The target is an AraC family transcriptional regulator from Alphaproteobacteria, or possibly one domain of it: MLRQSMFAPAERAVASRLLADAEASLERDARRTRECLRRLAALIEAPSDSAQGPGAIARGGLAPWRLRRVEAHVDRRLASPIAVAELAAVAGLSEGHFCRAFKASVGQTPHAFVVSRRIERAQDLMLTTAEPLSQVALQCGLADQAHLTRLFRRHVGATPLAWRRTYRQEH

The starting design is a minibinder of 68 residues: MSEKDRELFQYMLSKFSRKIRELEDDIAEKIDSPSEEDLKEFAEELKDIKLSYRVVEILLEKIKRAAQ

Co-folded model of the target and the binder:
């Protein structure tokens, strides 16, 4: 179904090798490091079966580079309030145009997207760190653990504690 | 369950791709003569990229197990 989102074992091996090569060359050969990163990005962004080139704009949507800027900005700012006008400015568009184009590209409003990203960041932190849930909440711009639990349960369908136990018990 | 896991995978894959592009851009700005501080910053960014990749692998394995 979403083939560009699924890594075959061969693609994962190539990705791991490119990361290792980038790290090995970082101090000695910045041009090689950059080339490894370009190849890695291309591997991830390439459609598996699609003949269409990357960068196609959805009808009425955002150019991929604008979307990348907005997503990066949101992820950097998740611990703080994020205004829609702020996101529109990052995209270089008026607020009205941005909201329509963002929904066309992403399938949800900018506000709903920010909430979703906060929950996904919480999942990321729960999988990559040993931080207690109270700290996870604060790092995601949520008031406290109770606030995290309510939003997480609504969006994920399980408490953060139960979810974390499920995904970490195999490590 | 399966739909939420695929959404999280897409989030993590997008984050991974974005961090790679950001580091590529940061290196390009200093490509001829990165300072010692620049190299430390690049190494920290690369560390974040590697952690992001590990999460992508974990999620992909969970999705594959759920599909069986």
């Amino acid at each position: 179904m979403l083939r560009q989102s699924m890594f075959a074992p061969a693609e994962r091996a190539v990705a791991s090798r490119l990361l290792a090569d980038a790290e090995a060359s970082l101090e000695r050969d910045a041009r090689r490091t950059r080339e490894c990163l370009r190849r890695l990005a291309a591997l991830i962004e390439a459609p598996s079966d699609s003949a269409q080139g990357p960068g196609a704009i959805a009808r009425g949507g955002l150019a991929p580079w604008r979307l990348r800027r907005v997503e990066a900005h949101v992820d950097r700012r998740l611990a703080s309030p994020i205004a829609v006008a702020e996101l529109a400015a990052v995209a270089g568009l008026s607020e009205g145009h941005f909201c329509r184009a963002f929904k066309a590209s992403v399938g949800q409003t900018p506000h709903a997207f920010v909430v979703s990203r906060r929950i996904e960041r919480a999942q990321d932190l729960m999988l990559t760190t040993a931080e207690p849930l109270s700290q996870v909440a604060l790092q995601c711009g949520l008031a406290d653990q109770a606030h995290l639990t309510r939003l997480f349960r609504r969006h994920v369908g399980a408490t953060p504690l139960a979810w974390r136990r499920t995904y970490r018990q195999e490590h | 369950m399966s739909e939420k896991d695929r959404e999280l995978f897409q989030y993590m894959l997008s984050k991974f791709s974005r961090k790679i592009r950001e580091l590529e851009d940061d290196i390009a700005e200093k490509i001829d003569s990165p300072s010692e501080e620049d190299l430390k910053e690049f190494a920290e960014e690369l560390k974040d990229i590697k952690l992001s990749y590990r999460v992508v692998e974990i999620l992909l394995e969970k999705i594959k197990r759920a599909a069986q």

The binder's two helices cover a hydrophobic patch that includes target F7, L19, L26, L37, L40 and I44, bordered by the charged target residues E23, R31, R34, R38 and E45. They also reach a second surface around target E120, D124, W163 and Y167. All structures and outcomes here are computed rather than measured, so real binding may differ. Each mutant is built from the working design, the best sequence so far, and compared with it.

If R6M/I20E/I49V goes ahead, the starting design is predicted to remain by far the better binder. The mutant has no reliable placement on the target. Binder I20 normally rests against target L37, L40 and A41, and burying a glutamate there is a likely cost. Binder R6 and I49 only graze the target, though their replacements may contribute.

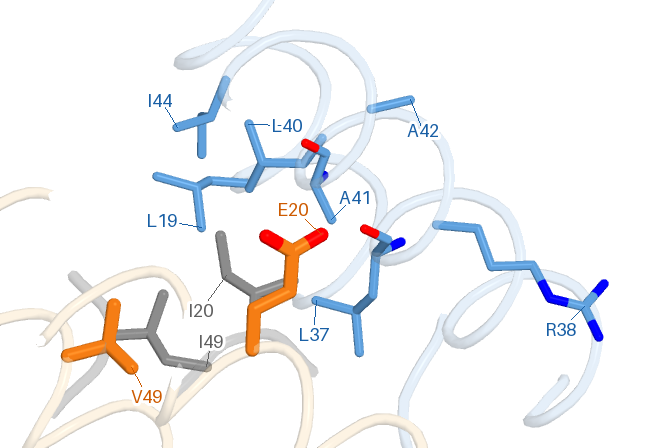
I20E and I49V are overlaid on the earlier pose near target L19, L37, L40 and A41, with old side chains gray, new ones orange and target residues blue. Only one of the repeated predictions is pictured each time, with dashes for its possible hydrogen bonds; the text follows the consensus of the predictions, so the two can differ.

For L13F/S17L/R65N, the predicted result is a loss of binding. Binder F13 keeps target I44 but trades target F7 for M6, and binder V56 also leaves target F7. Binder L17 gives up serine's hydrogen bond to target E45 for packing against target A41, I44 and E45, while position 65 loses a marginal contact. The new packing apparently does not repay these losses.

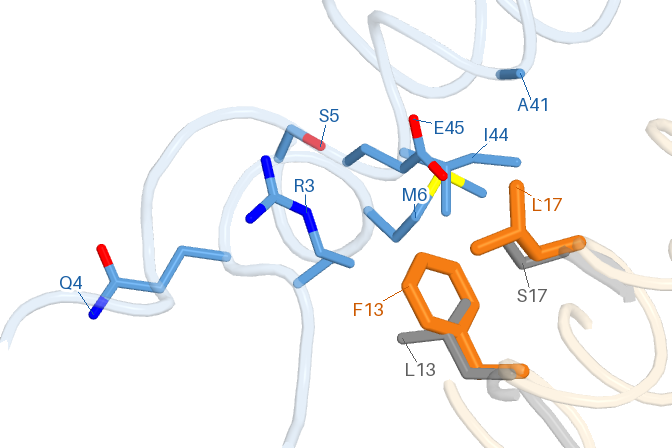
L13F and S17L are shown with target M6, A41, I44 and E45.

The D32T/F42L/L59W change is expected to hurt binding severely, and no dependable complex emerges. It removes the charge that pairs binder D32 with target R31, shrinks the side chain on target L26 and adds bulk beside target Y167. Any of these could be responsible.

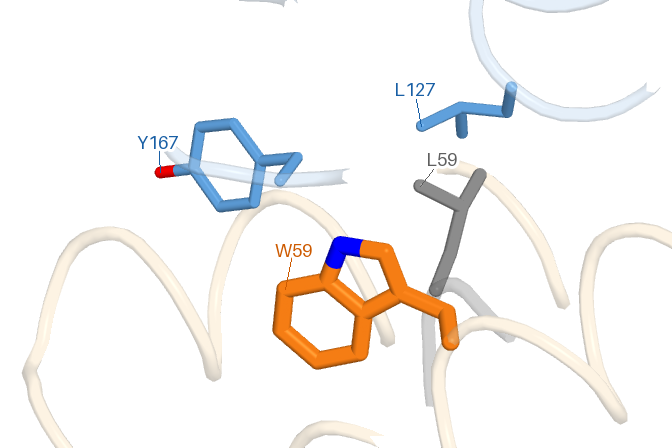
L59W is shown with target L127 and Y167.

After Y53W, the modelled interface is plausibly more stable. Tryptophan keeps tyrosine's contacts with target F7, A15 and L19 and still hydrogen bonds to target S16, while a bond to the backbone of target R12 gives way to packing against that residue. The larger ring probably fills this mostly nonpolar site better while retaining a hydrogen bond donor. This mutant becomes the working design.

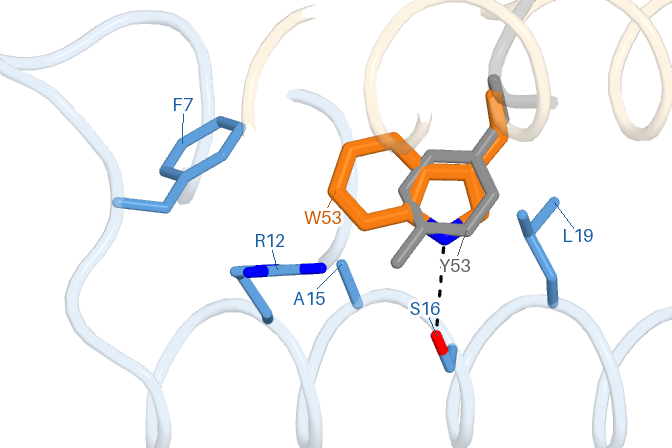
Y53W is shown with target F7, R12, A15, S16 and L19.

If L39E is made, the working design is expected to stay far ahead as a binder. Binder L39, in the second helix, lies against target E27, whereas glutamate hardly reaches it. Binder F16 also loses target L19. Repulsion between the two glutamates is a reasonable explanation.

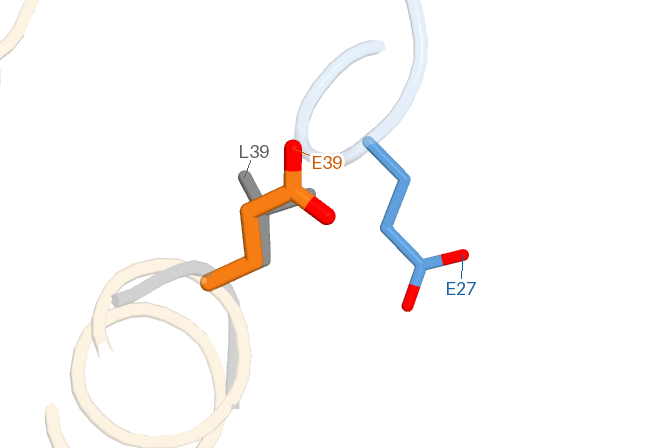
L39E is shown with target E27, with the old binder overlaid on the new pose.

Predicted binding for Q10L/L13A/I63V falls far below that of the working design. Binder position 10 loses its hydrogen bond to the backbone of target R3, position 13 exchanges target F7 and I44 for L2, and position 63 lets go of target M6. Alanine is probably too short to reach the hydrophobic patch, although the three effects cannot be separated.

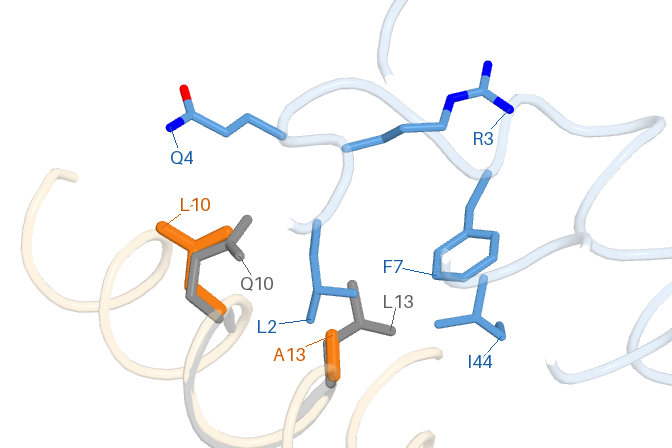
L13A and Q10L are shown with target L2, R3, F7 and I44.

The F16Y change greatly weakens predicted binding. Binder F16 nestles among target L19, L40 and I44, and tyrosine keeps only the last of these. The sole chemical difference is a hydroxyl, which suggests that this site has neither room nor a polar partner for it.

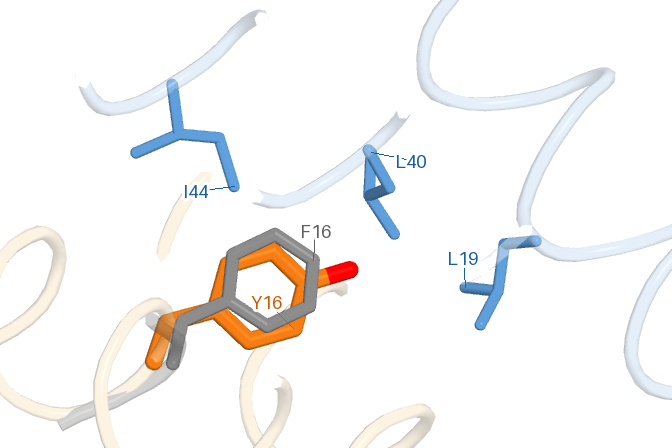
F16Y is shown with target L19, L40 and I44.

The modelled interface after K4G/R6P/K62V is plausibly as stable as before. Binder K4's hydrogen bond to the backbone of target H155 disappears, and V62 touches target Y167 without lysine's hydrogen bond. Binder position 6 has no lasting contact either way. Glycine and proline usually weaken helices, but may cost little so near the start of the chain. The replacements are not kept.

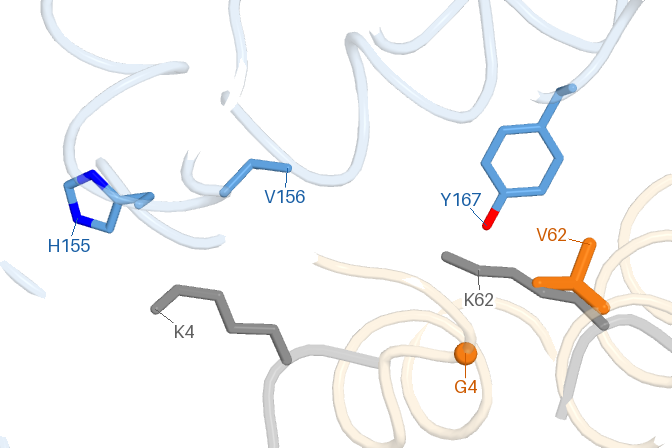
K62V and K4G are shown with target H155, V156 and Y167.

Should S17D go ahead, the working design is predicted to be much the stronger binder. The hydrogen bond to target E45 is lost, aspartate settles against target I44, and the binder shifts, taking its M12 and K15 out of packing contact with target D124. An acid placed beside target E45 is probably repelled.

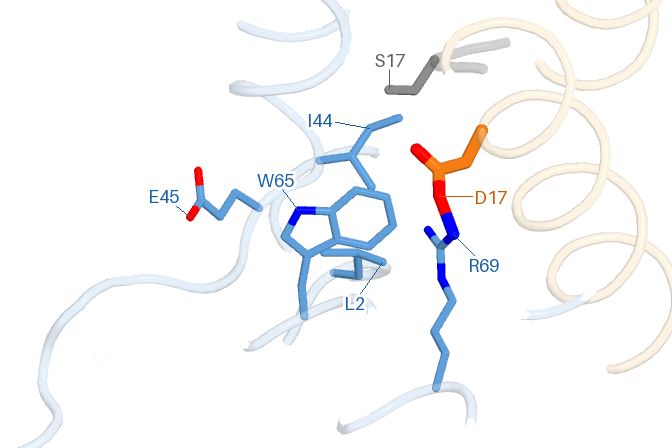
S17D is shown with target L2, I44, E45, W65 and R69.

For R6Q/A28Y/F42E, computed binding shows a loss. Binder Y28 leans on target R34 as alanine does, and position 6 stays out of steady contact. Binder E42, however, nearly loses target L26, and the salt bridge from binder D32 to target R31 breaks. Swapping a hydrophobic ring for a charge is a likely contributor.

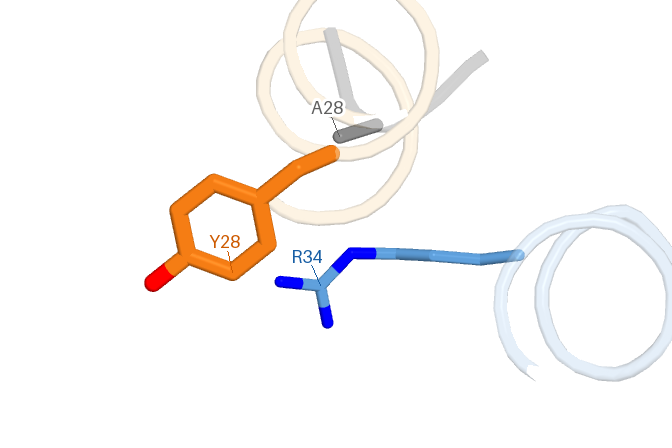
A28Y is shown with target R34.

The E7F change is predicted to be neutral for binding. It removes a negative charge close to target E120, but the new ring only brushes target Q108 and E120. A hydrophobic side chain presumably earns little when so little of it meets the target, and the working design stays as it is.

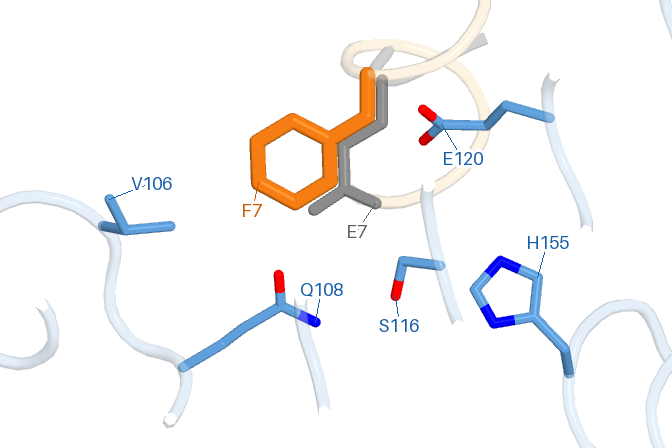
E7F is shown with target V106, Q108 and E120.

After E7D/L8M/K50E, the computed interface is plausibly about as stable as the working design's. Binder D7 has no steady partner, and M8 moves from target E120 and Q123 to W163. Binder E50 turns a salt bridge with target E23 into a pairing of like charges. A new bridge from binder R18 to target E120 may compensate, but the contacts do not fully explain the tolerance. Nothing is carried forward.

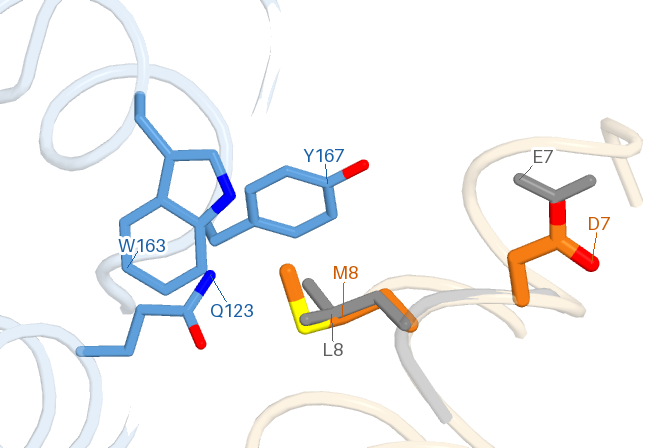
L8M and E7D are shown with target Q123, W163 and Y167, with the old binder overlaid on the new pose.

If M12K/L60I/K62A goes ahead, the working design is predicted to be outperformed. Where methionine merely touches target D124, binder K12 forms a salt bridge with it and hydrogen bonds to target Q123 and the backbone of target E120. Binder I60 keeps target M6, F7 and R12, and A62 stays against target Y167 without a hydrogen bond. Matching a lysine to this acidic surface is an appealing explanation, though it is not tested alone. All three replacements enter the working design.

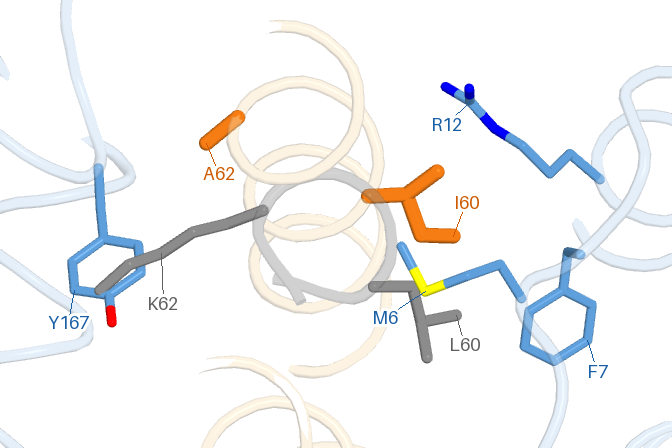
L60I and K62A are shown with target M6, F7, R12 and Y167.

For L13I/I20Y/V55R, the predicted result is a gain in binding. Binder Y20 gives up target L37, keeps L40 and extends over target A41, I44 and E45, hydrogen bonding to the last. Binder R55 turns a simple contact with target D124 into a salt bridge, despite lying near target R117. Binder I13 retains only target F7. The broader ring and the added charge pair may both help, and the three replacements are kept together.

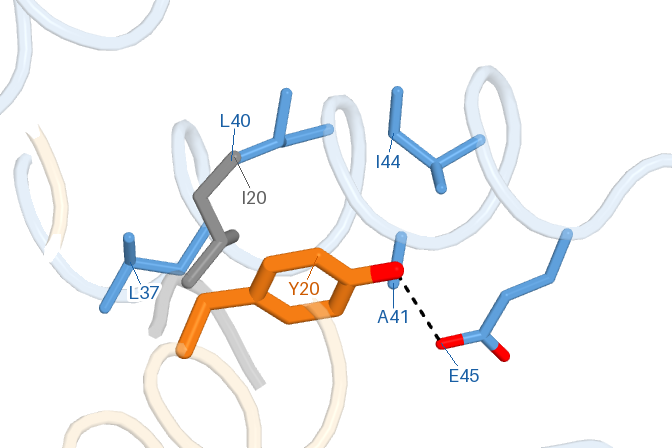
I20Y is shown with target L37, L40, A41, I44 and E45.

The I13L/E45Y/R55V change is expected to damage binding badly, and leaves the binder without a trustworthy position. It undoes two of the latest replacements, removing the arginine that pairs with target D124, and alters binder E45, which has no regular contact. Binder Y20 may depend on the replacements it arrives with, or the new tyrosine may itself be disruptive.

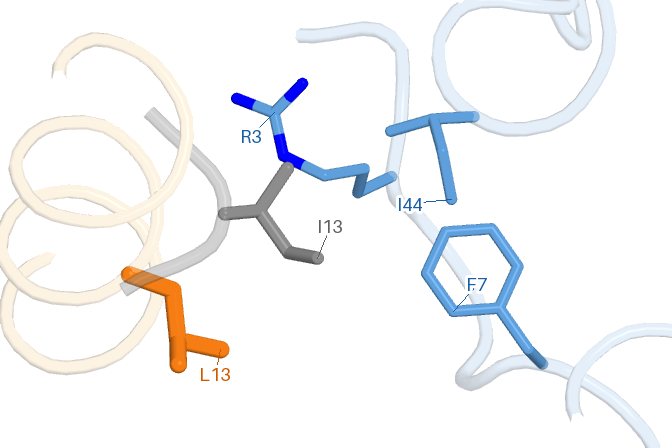
I13L is overlaid on the earlier pose near target R3, F7 and I44.

The modelled interface after F9H/R18K/F42M is plausibly far less stable, with no convincing bound arrangement. In the working design, binder F9 covers target R3, M6 and F7, binder R18 pairs with target E71, and binder F42 meets target L26. Each replacement looks mild, but all three alter residues in use, and their shares of the loss are unknown.

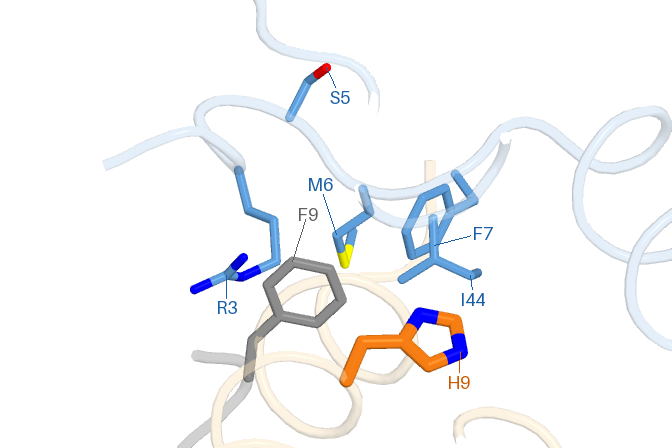
F9H is overlaid on the earlier pose near target R3, M6 and F7.

If K15M/L51I/E61F is made, it is expected to match the working design as a binder. Binder F61 gains packing against target Q123, D124, L127 and W163. Meanwhile the binder shifts, its positions 15 and 51 disengage, and its K12 and R18 lose their salt bridges to target E120 and E71. Gains and losses appear to cancel, and the mutant is set aside.

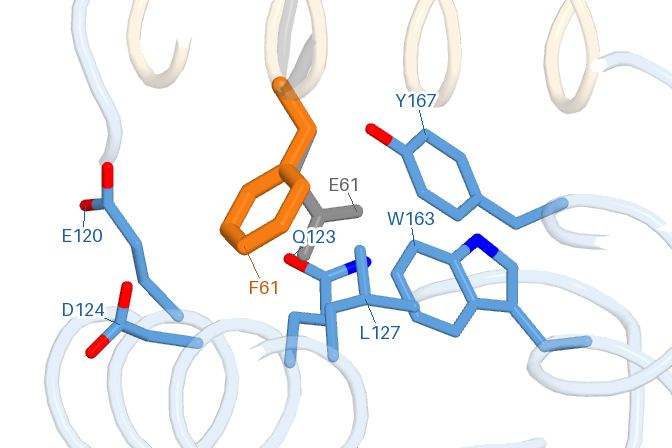
E61F is shown with target Q123, D124, L127 and W163, with the old binder overlaid on the new pose.

For F42W, predicted binding shows a large loss. Tryptophan still reaches target L26, but the binder moves: its I27 leaves target A30, its F9 leaves target R3, and its K15 no longer pairs with target E120. The ring seems too large to fit without disturbing distant contacts.

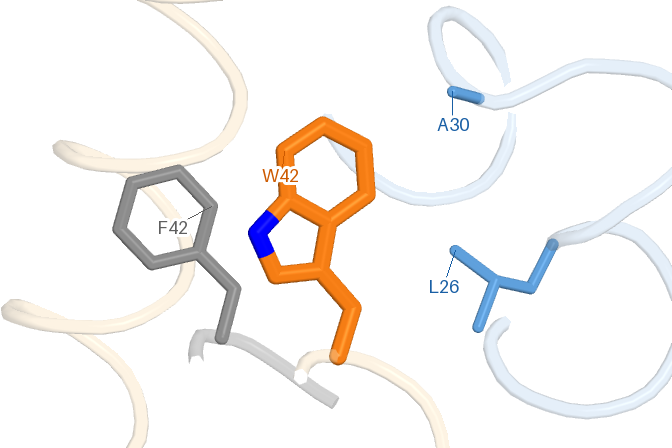
F42W is shown with target L26 and A30.

The best design overall carries M12K/L13I/I20Y/Y53W/V55R/L60I/K62A. Its interface is modelled with confidence, and it is predicted to bind far better than the starting design. Its sequence is: MSEKDRELFQYKISKFSRKYRELEDDIAEKIDSPSEEDLKEFAEELKDIKLSWRRVEILIEAIKRAAQ

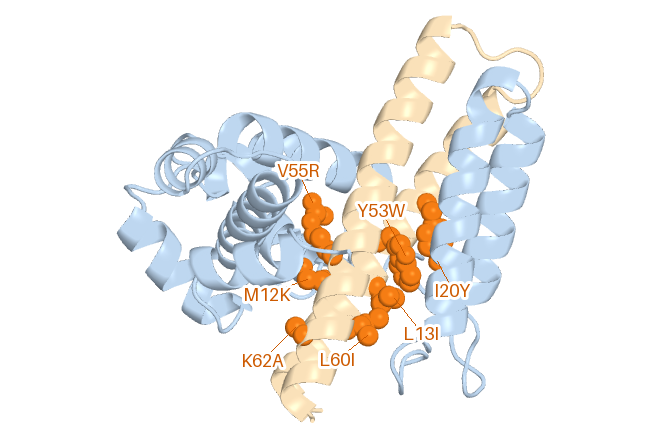
The final complex is shown with the target pale blue, the binder pale orange and side chains that differ from the start as orange spheres.

The predictions favor a binder that lays closely fitted aromatic rings along the target's hydrophobic patch. Tryptophan at binder position 53, against target F7, A15 and L19, is the one gain traced to a single replacement. Phenylalanine is preferred at binder positions 16 and 42, where an added hydroxyl and a larger ring, respectively, are very costly. Tyrosine at binder position 20, reaching target E45, and isoleucine at 13, on target F7, are favored as part of a group.

Around this core, the predictions favor complementary charge. Binder K12 and R55 face target E120 and D124, although each arrives with other replacements. The design also retains salt bridges from binder R18 and R21 to target E71 and E45, and from binder E24 and D32 to target R34, R38 and R31. Binder position 17 fares best as serine and position 39 as leucine.

The changes to avoid are acids at binder positions 17 and 39, beside target glutamates, and probably also acids at 20 and 42 or alanine at 13, which face hydrophobic surface. Binder positions 4, 7 and 62 appear more forgiving, with predicted binding holding up under the replacements tried there.